# Editing a nanobody against a RelE/ParE family toxin

The target was a type II toxin-antitoxin system RelE/ParE family toxin: MRVFKTKWFTKAAKSHAIKDSELCQAIEAVTQGKADDLGGGVYKKRLNQNRDRAIILAKGGVNWFYTFLYAKQDMANIDDRELAGFRELAKHYANLADEKITALIKRKELVEICHDCKK

The starting nanobody, numbered sequentially like the target, was: EVQLVESGGGLVQPGRSLTLSCAASGFRVEAYLLTWYRQAPGKQRELVAFILSELIKYADSVKGRFTISRDNAKNSIYLQMNSLRPEDTALYYCAALNLLPVRGRKSRYYWGQGTQVTVSS

Co-folded model of the target and the binder:
Amino acid sequence: MRVFKTKWFTKAAKSHAIKDSELCQAIEAVTQGKADDLGGGVYKKRLNQNRDRAIILAKGGVNWFYTFLYAKQDMANIDDRELAGFRELAKHYANLADEKITALIKRKELVEICHDCKK
Amino acid sequence: EVQLVESGGGLVQPGRSLTLSCAASGFRVEAYLLTWYRQAPGKQRELVAFILSELIKYADSVKGRFTISRDNAKNSIYLQMNSLRPEDTALYYCAALNLLPVRGRKSRYYWGQGTQVTVSS
Repeated sequence: MRVFKTKWFTKAAKSHAIKDSELCQAIEAVTQGKADDLGGGVYKKRLNQNRDRAIILAKGGVNWFYTFLYAKQDMANIDDRELAGFRELAKHYANLADEKITALIKRKELVEICHDCKK
Repeated sequence: EVQLVESGGGLVQPGRSLTLSCAASGFRVEAYLLTWYRQAPGKQRELVAFILSELIKYADSVKGRFTISRDNAKNSIYLQMNSLRPEDTALYYCAALNLLPVRGRKSRYYWGQGTQVTVSS
């Protein structure tokens, strides 16, 4: 199981002071069913003492992508149009070949985290 | 003030091409998830294509015929539509979703009024 942040999520997480250790613990909780399953490979997870929400994209539980972070106070919930967009992103990320993932990391479009996650 | 303005729609014969444009103001297009949607009368709105940074996705029904692109200098996105079919007839919208945190209660999602595409002989 591999875990990634997009460059947009990386920037947002820094501004919200969310450390990679919390993101890694959150993925373990998501695999145990401790997240809102929005369907189509899209999950919503509460972070930062319930002040923030992360949108996590996964298909088949192999590759996990943190894509969007928002404060609870700034957004009540994602709407149907936003959710449809995230489901399309999930399909795209699920179909990425390993060589494309490697290229995205080299370009800093993705950052891999949780290297010790899942032995 | 944030605005998205679609243009380039019209009446065309099957098999012909059109290019739709979406001009944005009030934000920079390169930092957003940018989407073309369409809605035919009596049908649900459907995603046609999106672009996010280097990521591009098409609906299966338009793959190979439509091309989305972004011009950061003109702050615009485009939809090149080739080999048009009557079932492509719809009102086409562009939409923009901000994927960065926004301070305050600024809207994160914007859409235009749409441009009509009609494919008929």

All structures and outcomes here were computed from models of the binding interface, not measured.

## Step 1: S53K and P101W

The binder's S53, in CDR2, hydrogen-bonded to target E109, while P101, in CDR3, rested against target A12. With both replaced, predicted affinity fell, and the starting design remained the incumbent. The variant could not be placed reliably on the target, so neither edit could be singled out.

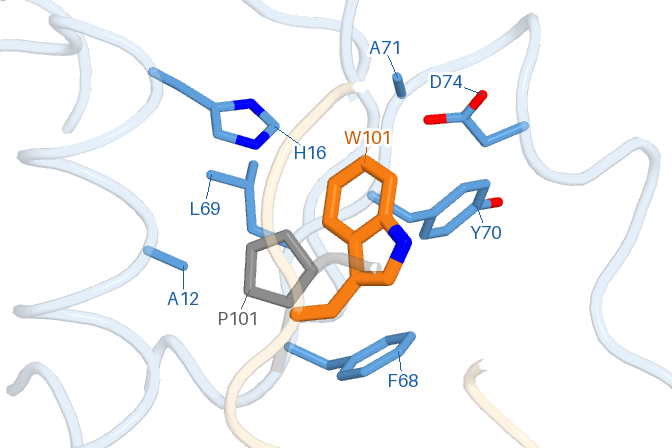
P101W is shown near target A12, H16 and F68, with the old side chain gray, the new one orange and target residues blue. Here and below, any dashes link polar atoms that lie close in one sampled model; only those that persist from model to model count as bonds in the text.

## Step 2: A31D and K57N

A31 in CDR1 grazed target W8, and K57 in CDR2 grazed target E88 and K91. The pair was predicted to strengthen binding and was carried forward. D31 still only brushed W8, while N57 lightly met target E88 and H92. Removing a positive charge near K91 may have helped, but such faint contacts explained little.

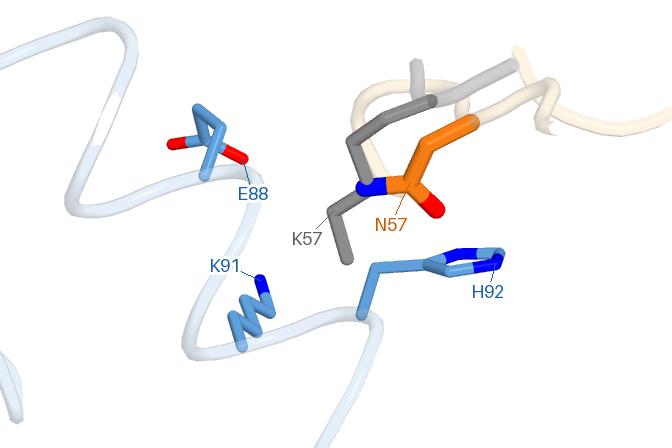
K57N is shown beside target E88, K91 and H92.

## Step 3: L52A and L100V

These edits shortened two leucines: L52 in CDR2, against target W8 and L89, and L100 in CDR3, also against W8. Predicted affinity was essentially unchanged, so the incumbent stayed. A52 kept W8 but lost L89, and V100 met target K11 instead of W8. Smaller nonpolar groups seemed tolerable, although opposing effects could have cancelled.

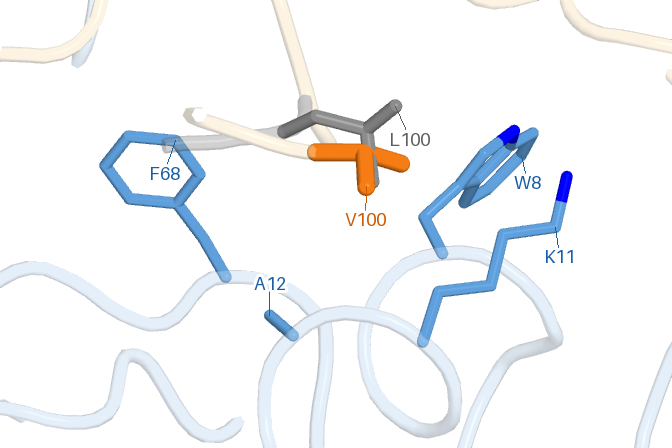
L100V appears with target W8, K11, A12 and F68.

## Step 4: L55S and L99Q

L55 in CDR2 lay against target H92 and Y93, and L99 in CDR3 against target W8 and F86. The more polar variant was expected to bind about equally well and was not kept. S55 hydrogen-bonded to H92, Q99 touched target W8 and F68, and binder R108 gained a hydrogen bond to the backbone of target N77. These bonds may have offset lost hydrophobic contact.

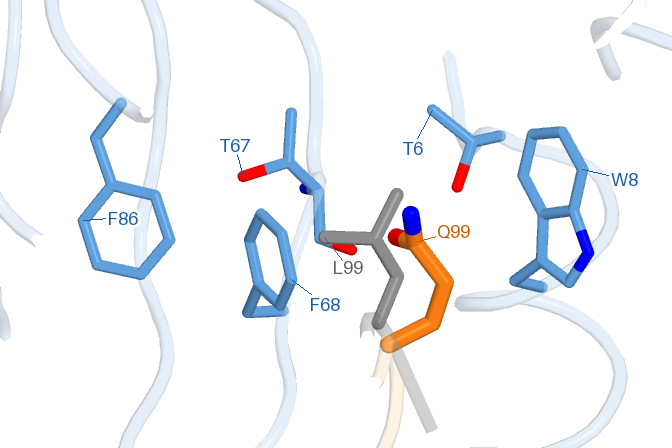
L99Q is drawn among target W8, F68 and F86.

## Step 5: Y109P

The binder's Y109, in CDR3, leaned on R81 and E82 of a target helix. Proline was predicted to weaken binding and was discarded. It retained only E82, while binder L99, P101 and R108 lost target F86, A12 and F68, respectively. Proline restricts the backbone, so these scattered losses suggested a reshaped loop.

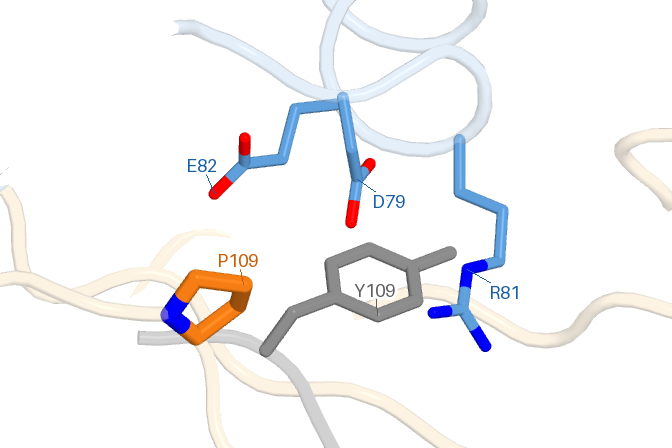
Y109P is shown with target D79, R81 and E82.

## Step 6: L33H

L33 in CDR1 sat against the target's helical G85. Histidine lowered predicted affinity, leaving the incumbent in place. H33 contacted target L89 instead. Glycine leaves a shallow patch on a helix, which leucine probably covered better than a flat, polar ring.

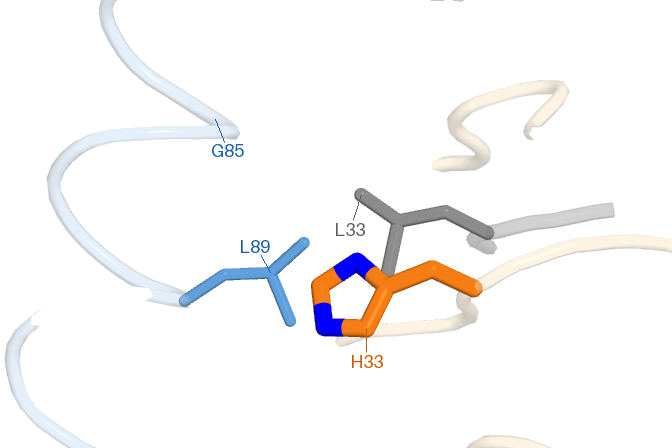
L33H appears beside target G85 and L89.

## Step 7: D31M and S53Y

In the incumbent, D31 skimmed target W8, while S53 touched W8 and hydrogen-bonded to target E109. The variant was expected to be a much weaker binder and was dropped. Modelling gave no dependable arrangement of the complex. As in step 1, S53 had been enlarged, which hinted at crowding, though D31M could also have contributed.

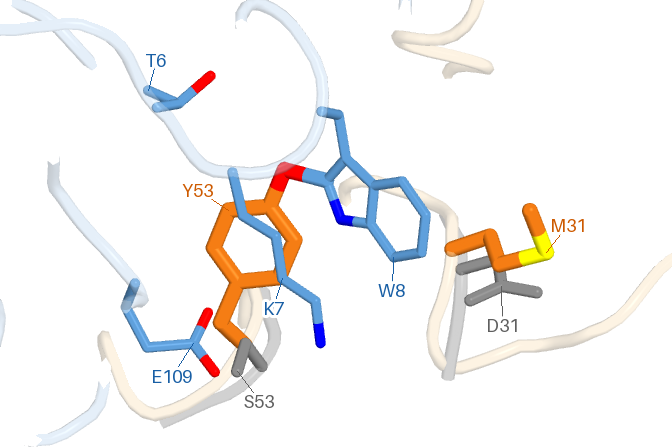
S53Y and D31M are drawn with target K7, W8 and E109.

## Step 8: S53Q

This edit changed S53 alone, at its contact with target W8 and E109. Predicted affinity fell, and serine stayed. Q53 touched both residues but made no hydrogen bond to E109. Glutamine can donate such bonds, so the likely problem was geometry: serine's short side chain placed its hydroxyl where the carboxylate could accept one.

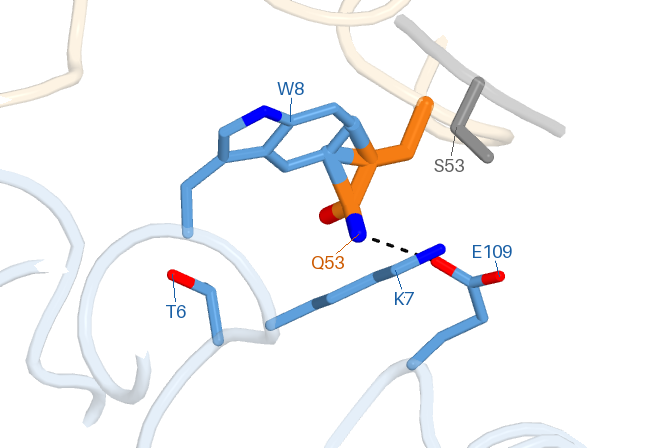
S53Q is shown near target T6, K7, W8 and E109.

## Step 9: S53K and I56L

S53, the partner of target W8 and E109, was replaced along with I56, a CDR2 residue that scarcely reached target H92. The edits were predicted to weaken binding greatly and were rejected. No trustworthy bound structure emerged. I56L was never isolated, but the result again fitted a need for a small hydrogen-bond donor at 53, even with an acidic partner available for lysine.

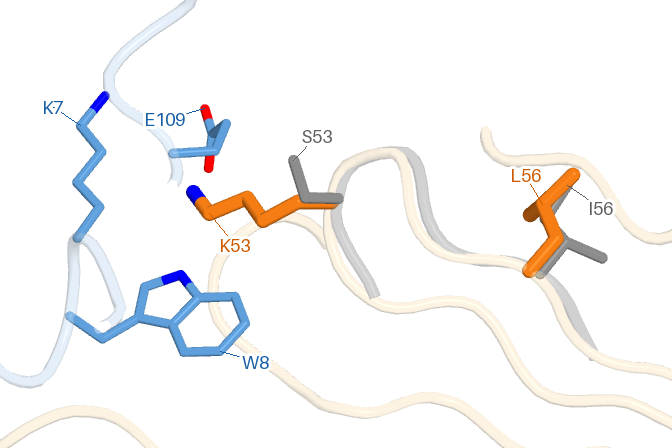
S53K and I56L appear with target K7, W8 and E109.

## Step 10: P101F

The incumbent's P101 lay against target A12 and H16. Phenylalanine left predicted affinity about level and was not adopted. F101 kept H16 and exchanged A12 for target D74. The position apparently had room for a ring, making S53K the likelier source of trouble in step 1, although tryptophan is larger still.

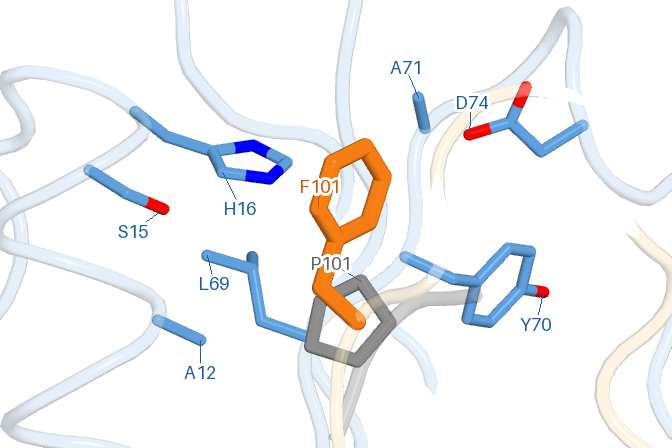
P101F is drawn near target A12, H16 and D74.

## Step 11: R108V

R108 in CDR3 contacted target F68 and formed a salt bridge with target E82. Valine was predicted to make little difference to binding, so arginine remained. V108 touched only E82, with no charge pairing. The bridge may have been worth little in this design, since pairing charges also costs them favorable interactions with water.

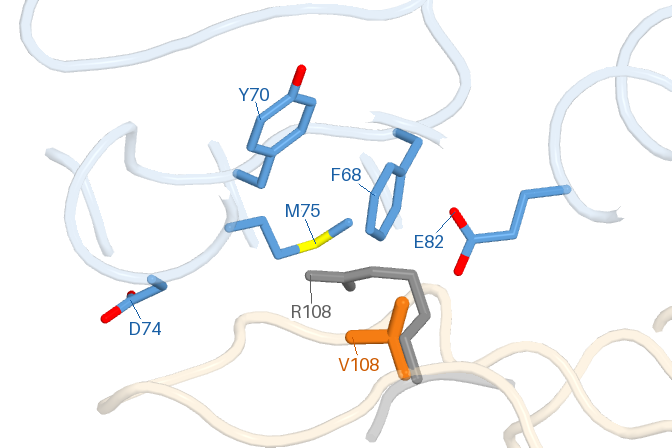
R108V is shown with target F68, M75 and E82.

## Step 12: N98Q

N98 in CDR3 made only glancing contact with target F68. Predicted affinity rose with glutamine, and this variant became the incumbent. Q98 merely brushed target F68 and M75, but binder D31 now pressed against target W8 and hydrogen-bonded to it. Binder P101 moved from target A12 to F68, and L99 lost target F86. The benefit therefore seemed indirect, perhaps from the longer amide resettling the loops.

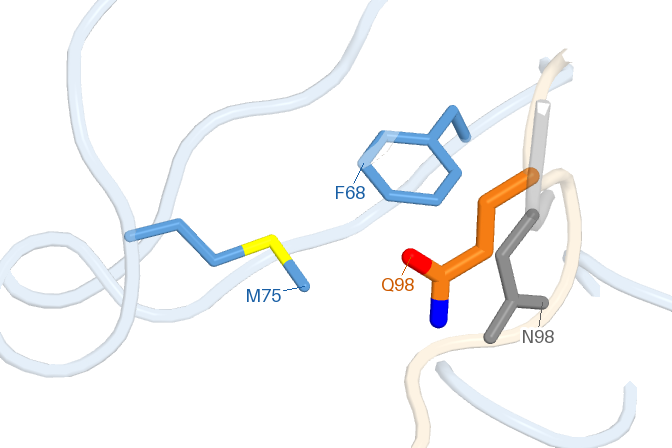
N98Q appears beside target F68 and M75.

## Step 13: L100F

L100 now nestled against target W8 and K11. The phenylalanine variant was expected to be a weaker binder and was set aside. F100 kept only W8, while binder D31 lost its close fit against W8 and P101 lost target F68. Since valine had seemed acceptable, the broad, rigid ring probably disturbed its surroundings.

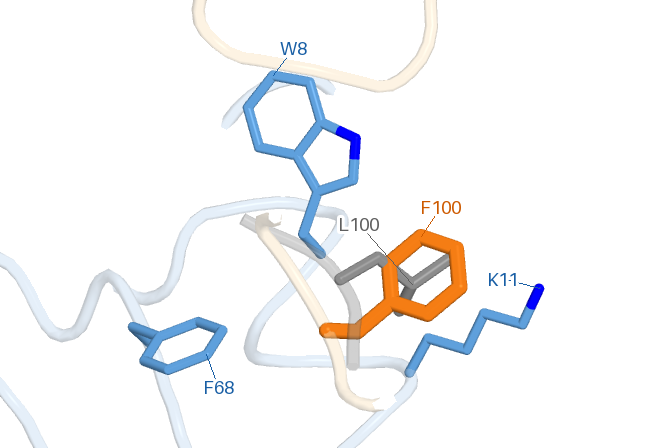
L100F is drawn with target W8, K11 and F68.

## Step 14: D31H and L100H

Both binder residues contacted target W8, D31 with a hydrogen bond, and L100 also reached target K11. Predicted affinity fell sharply, and the incumbent stood. H31 hardly met W8, and H100 lost K11. Binder S53 also left W8, and R108 lost a hydrogen bond to the backbone of target A76. Disruption around the tryptophan was a plausible cause, though each edit's share was unknown.

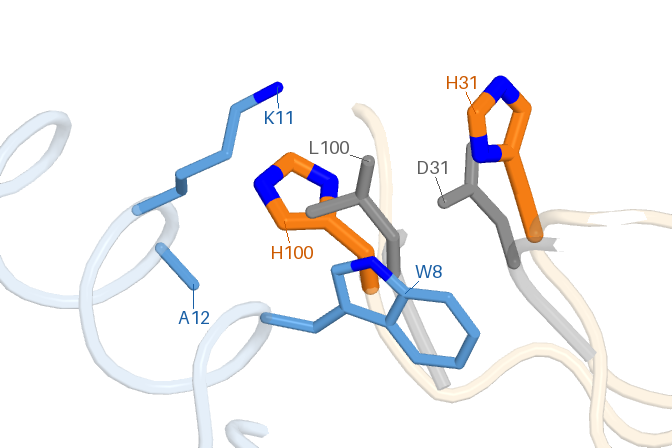
L100H and D31H are shown near target W8, K11 and A12.

## Step 15: P101V and R108H

P101 touched target F68. R108 by now stretched across target F68, M75 and I78, hydrogen-bonded to the backbone of A76 and N77, and formed a salt bridge with E82. Together the edits were predicted to weaken binding, and neither was kept. V101 touched target F68 and Y70, H108 retained only F68 and M75, and binder D31 loosened against target W8. Arginine's wider network may have mattered more than in step 11, but P101V could not be excluded.

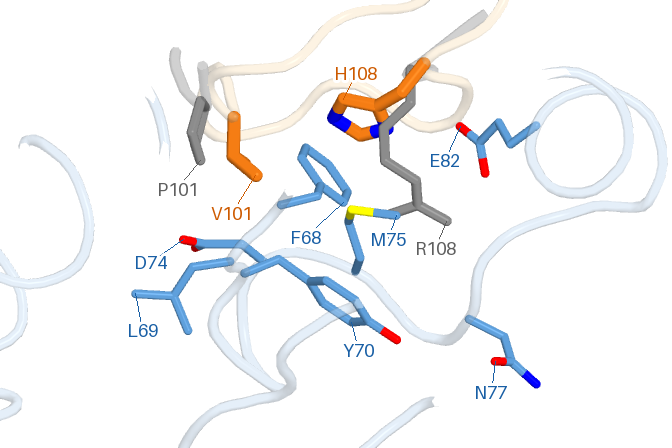
R108H and P101V appear among target F68, Y70, M75, N77 and E82.

## Step 16: Y109S

Binder Y109 still rested on target R81 and E82. With serine, the design was expected to be a stronger binder and became the incumbent. S109 gave up R81 but stayed against E82 and hydrogen-bonded to it. Proline had also removed the aromatic ring, so the gain likely came from a well-placed hydroxyl rather than smaller size alone.

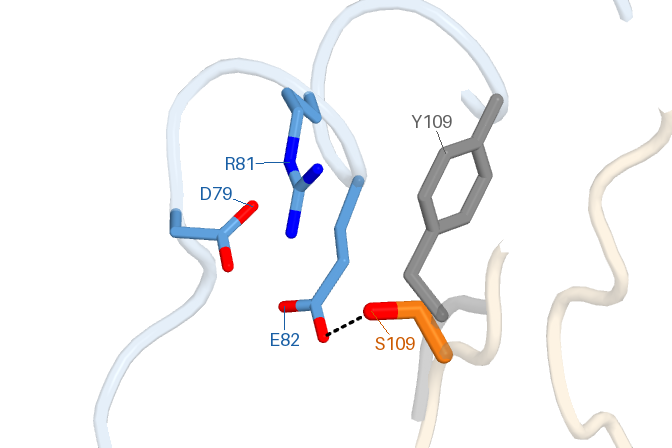
Y109S is drawn beside target D79, R81 and E82.

## Step 17: G104S

G104 in CDR3 had no consistent contact with the target. Serine brought a large fall in predicted affinity, so glycine stayed. S104 just grazed target D74, binder P101 shifted from target F68 back to A12, and D31 lost its hydrogen bond to target W8. Glycine permits backbone angles that other residues disfavor, and the loop may have depended on that freedom.

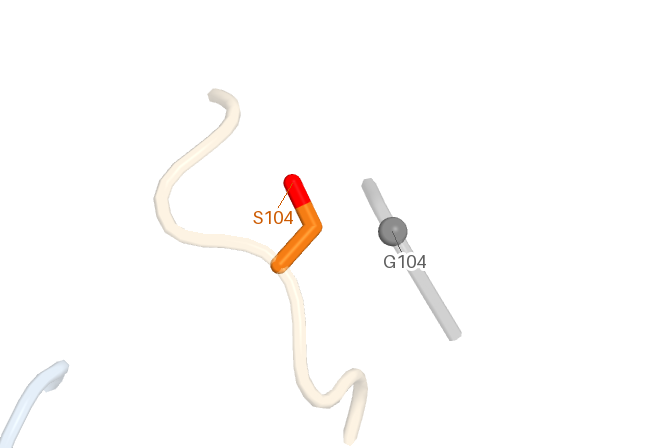
G104S is shown with the old binder laid onto the new pose and no target residue near enough to draw.

## Step 18: S109P

Binder S109 touched target E82 and hydrogen-bonded to it. Proline was predicted to weaken binding substantially and was not retained. P109 contacted target D79 and E82 without that bond. Binder K106 gained target D74, but R108 lost target F68 and M75, and D31 lost its bond to target W8. As in step 5, proline probably distorted CDR3, this time also removing a useful hydroxyl.

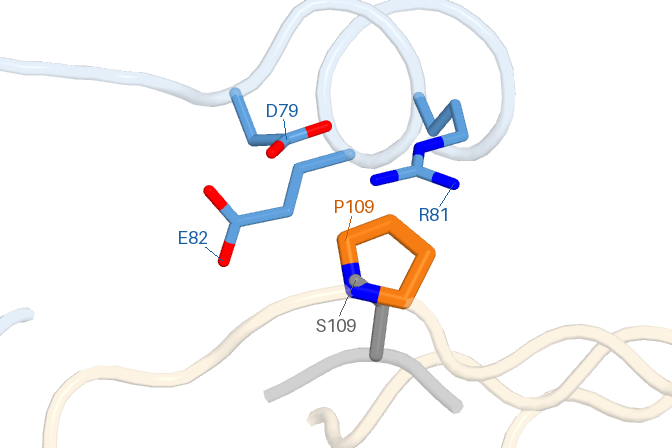
S109P appears with target D79, R81 and E82.

## The final design: A31D, K57N, N98Q and Y109S

The best design overall carried these edits from steps 2, 12 and 16: EVQLVESGGGLVQPGRSLTLSCAASGFRVEDYLLTWYRQAPGKQRELVAFILSELINYADSVKGRFTISRDNAKNSIYLQMNSLRPEDTALYYCAALQLLPVRGRKSRSYWGQGTQVTVSS

It was expected to be a much stronger binder than the starting nanobody, although confidence in its modelled interface was only moderate.

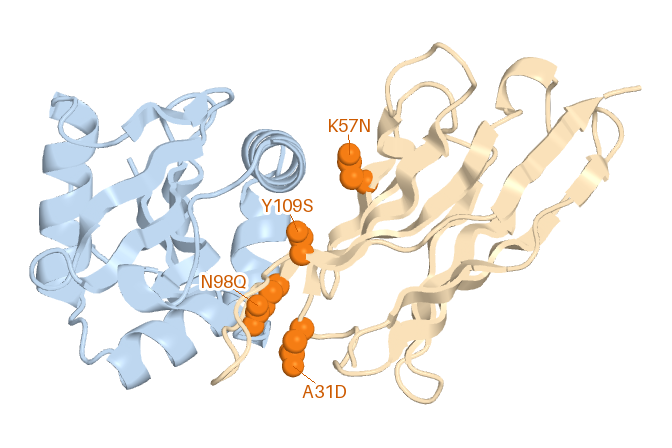
The whole final complex is shown with the target pale blue, the binder pale orange and side chains that differ from the start as orange spheres.

## What this target wants from a binder

The predictions favored surrounding target W8 with a hydrogen-bonding aspartate at binder position 31, serine at 53 and leucines at 52, 99 and 100. Short hydroxyl side chains suited two target glutamates, with binder S53 bonding to E109 and binder S109 to E82.

Along the target helix from R81 to Y93, the binder's L33, L47, F50, L55, L97 and W111 supplied nonpolar contact, and N57 hydrogen-bonded to target H92. Binder E54 paired with target R107, although that position was never varied. Within CDR3, the models preferred glutamine at 98 and glycine at 104, apparently for loop shape, with R108 reaching the target backbone at A76 and N77.

Binder positions 52, 55 and 99 appeared forgiving in paired edits. The predictions argued against larger side chains at 53, histidine at 33, aromatic rings at 100, serine at 104 and proline at 109.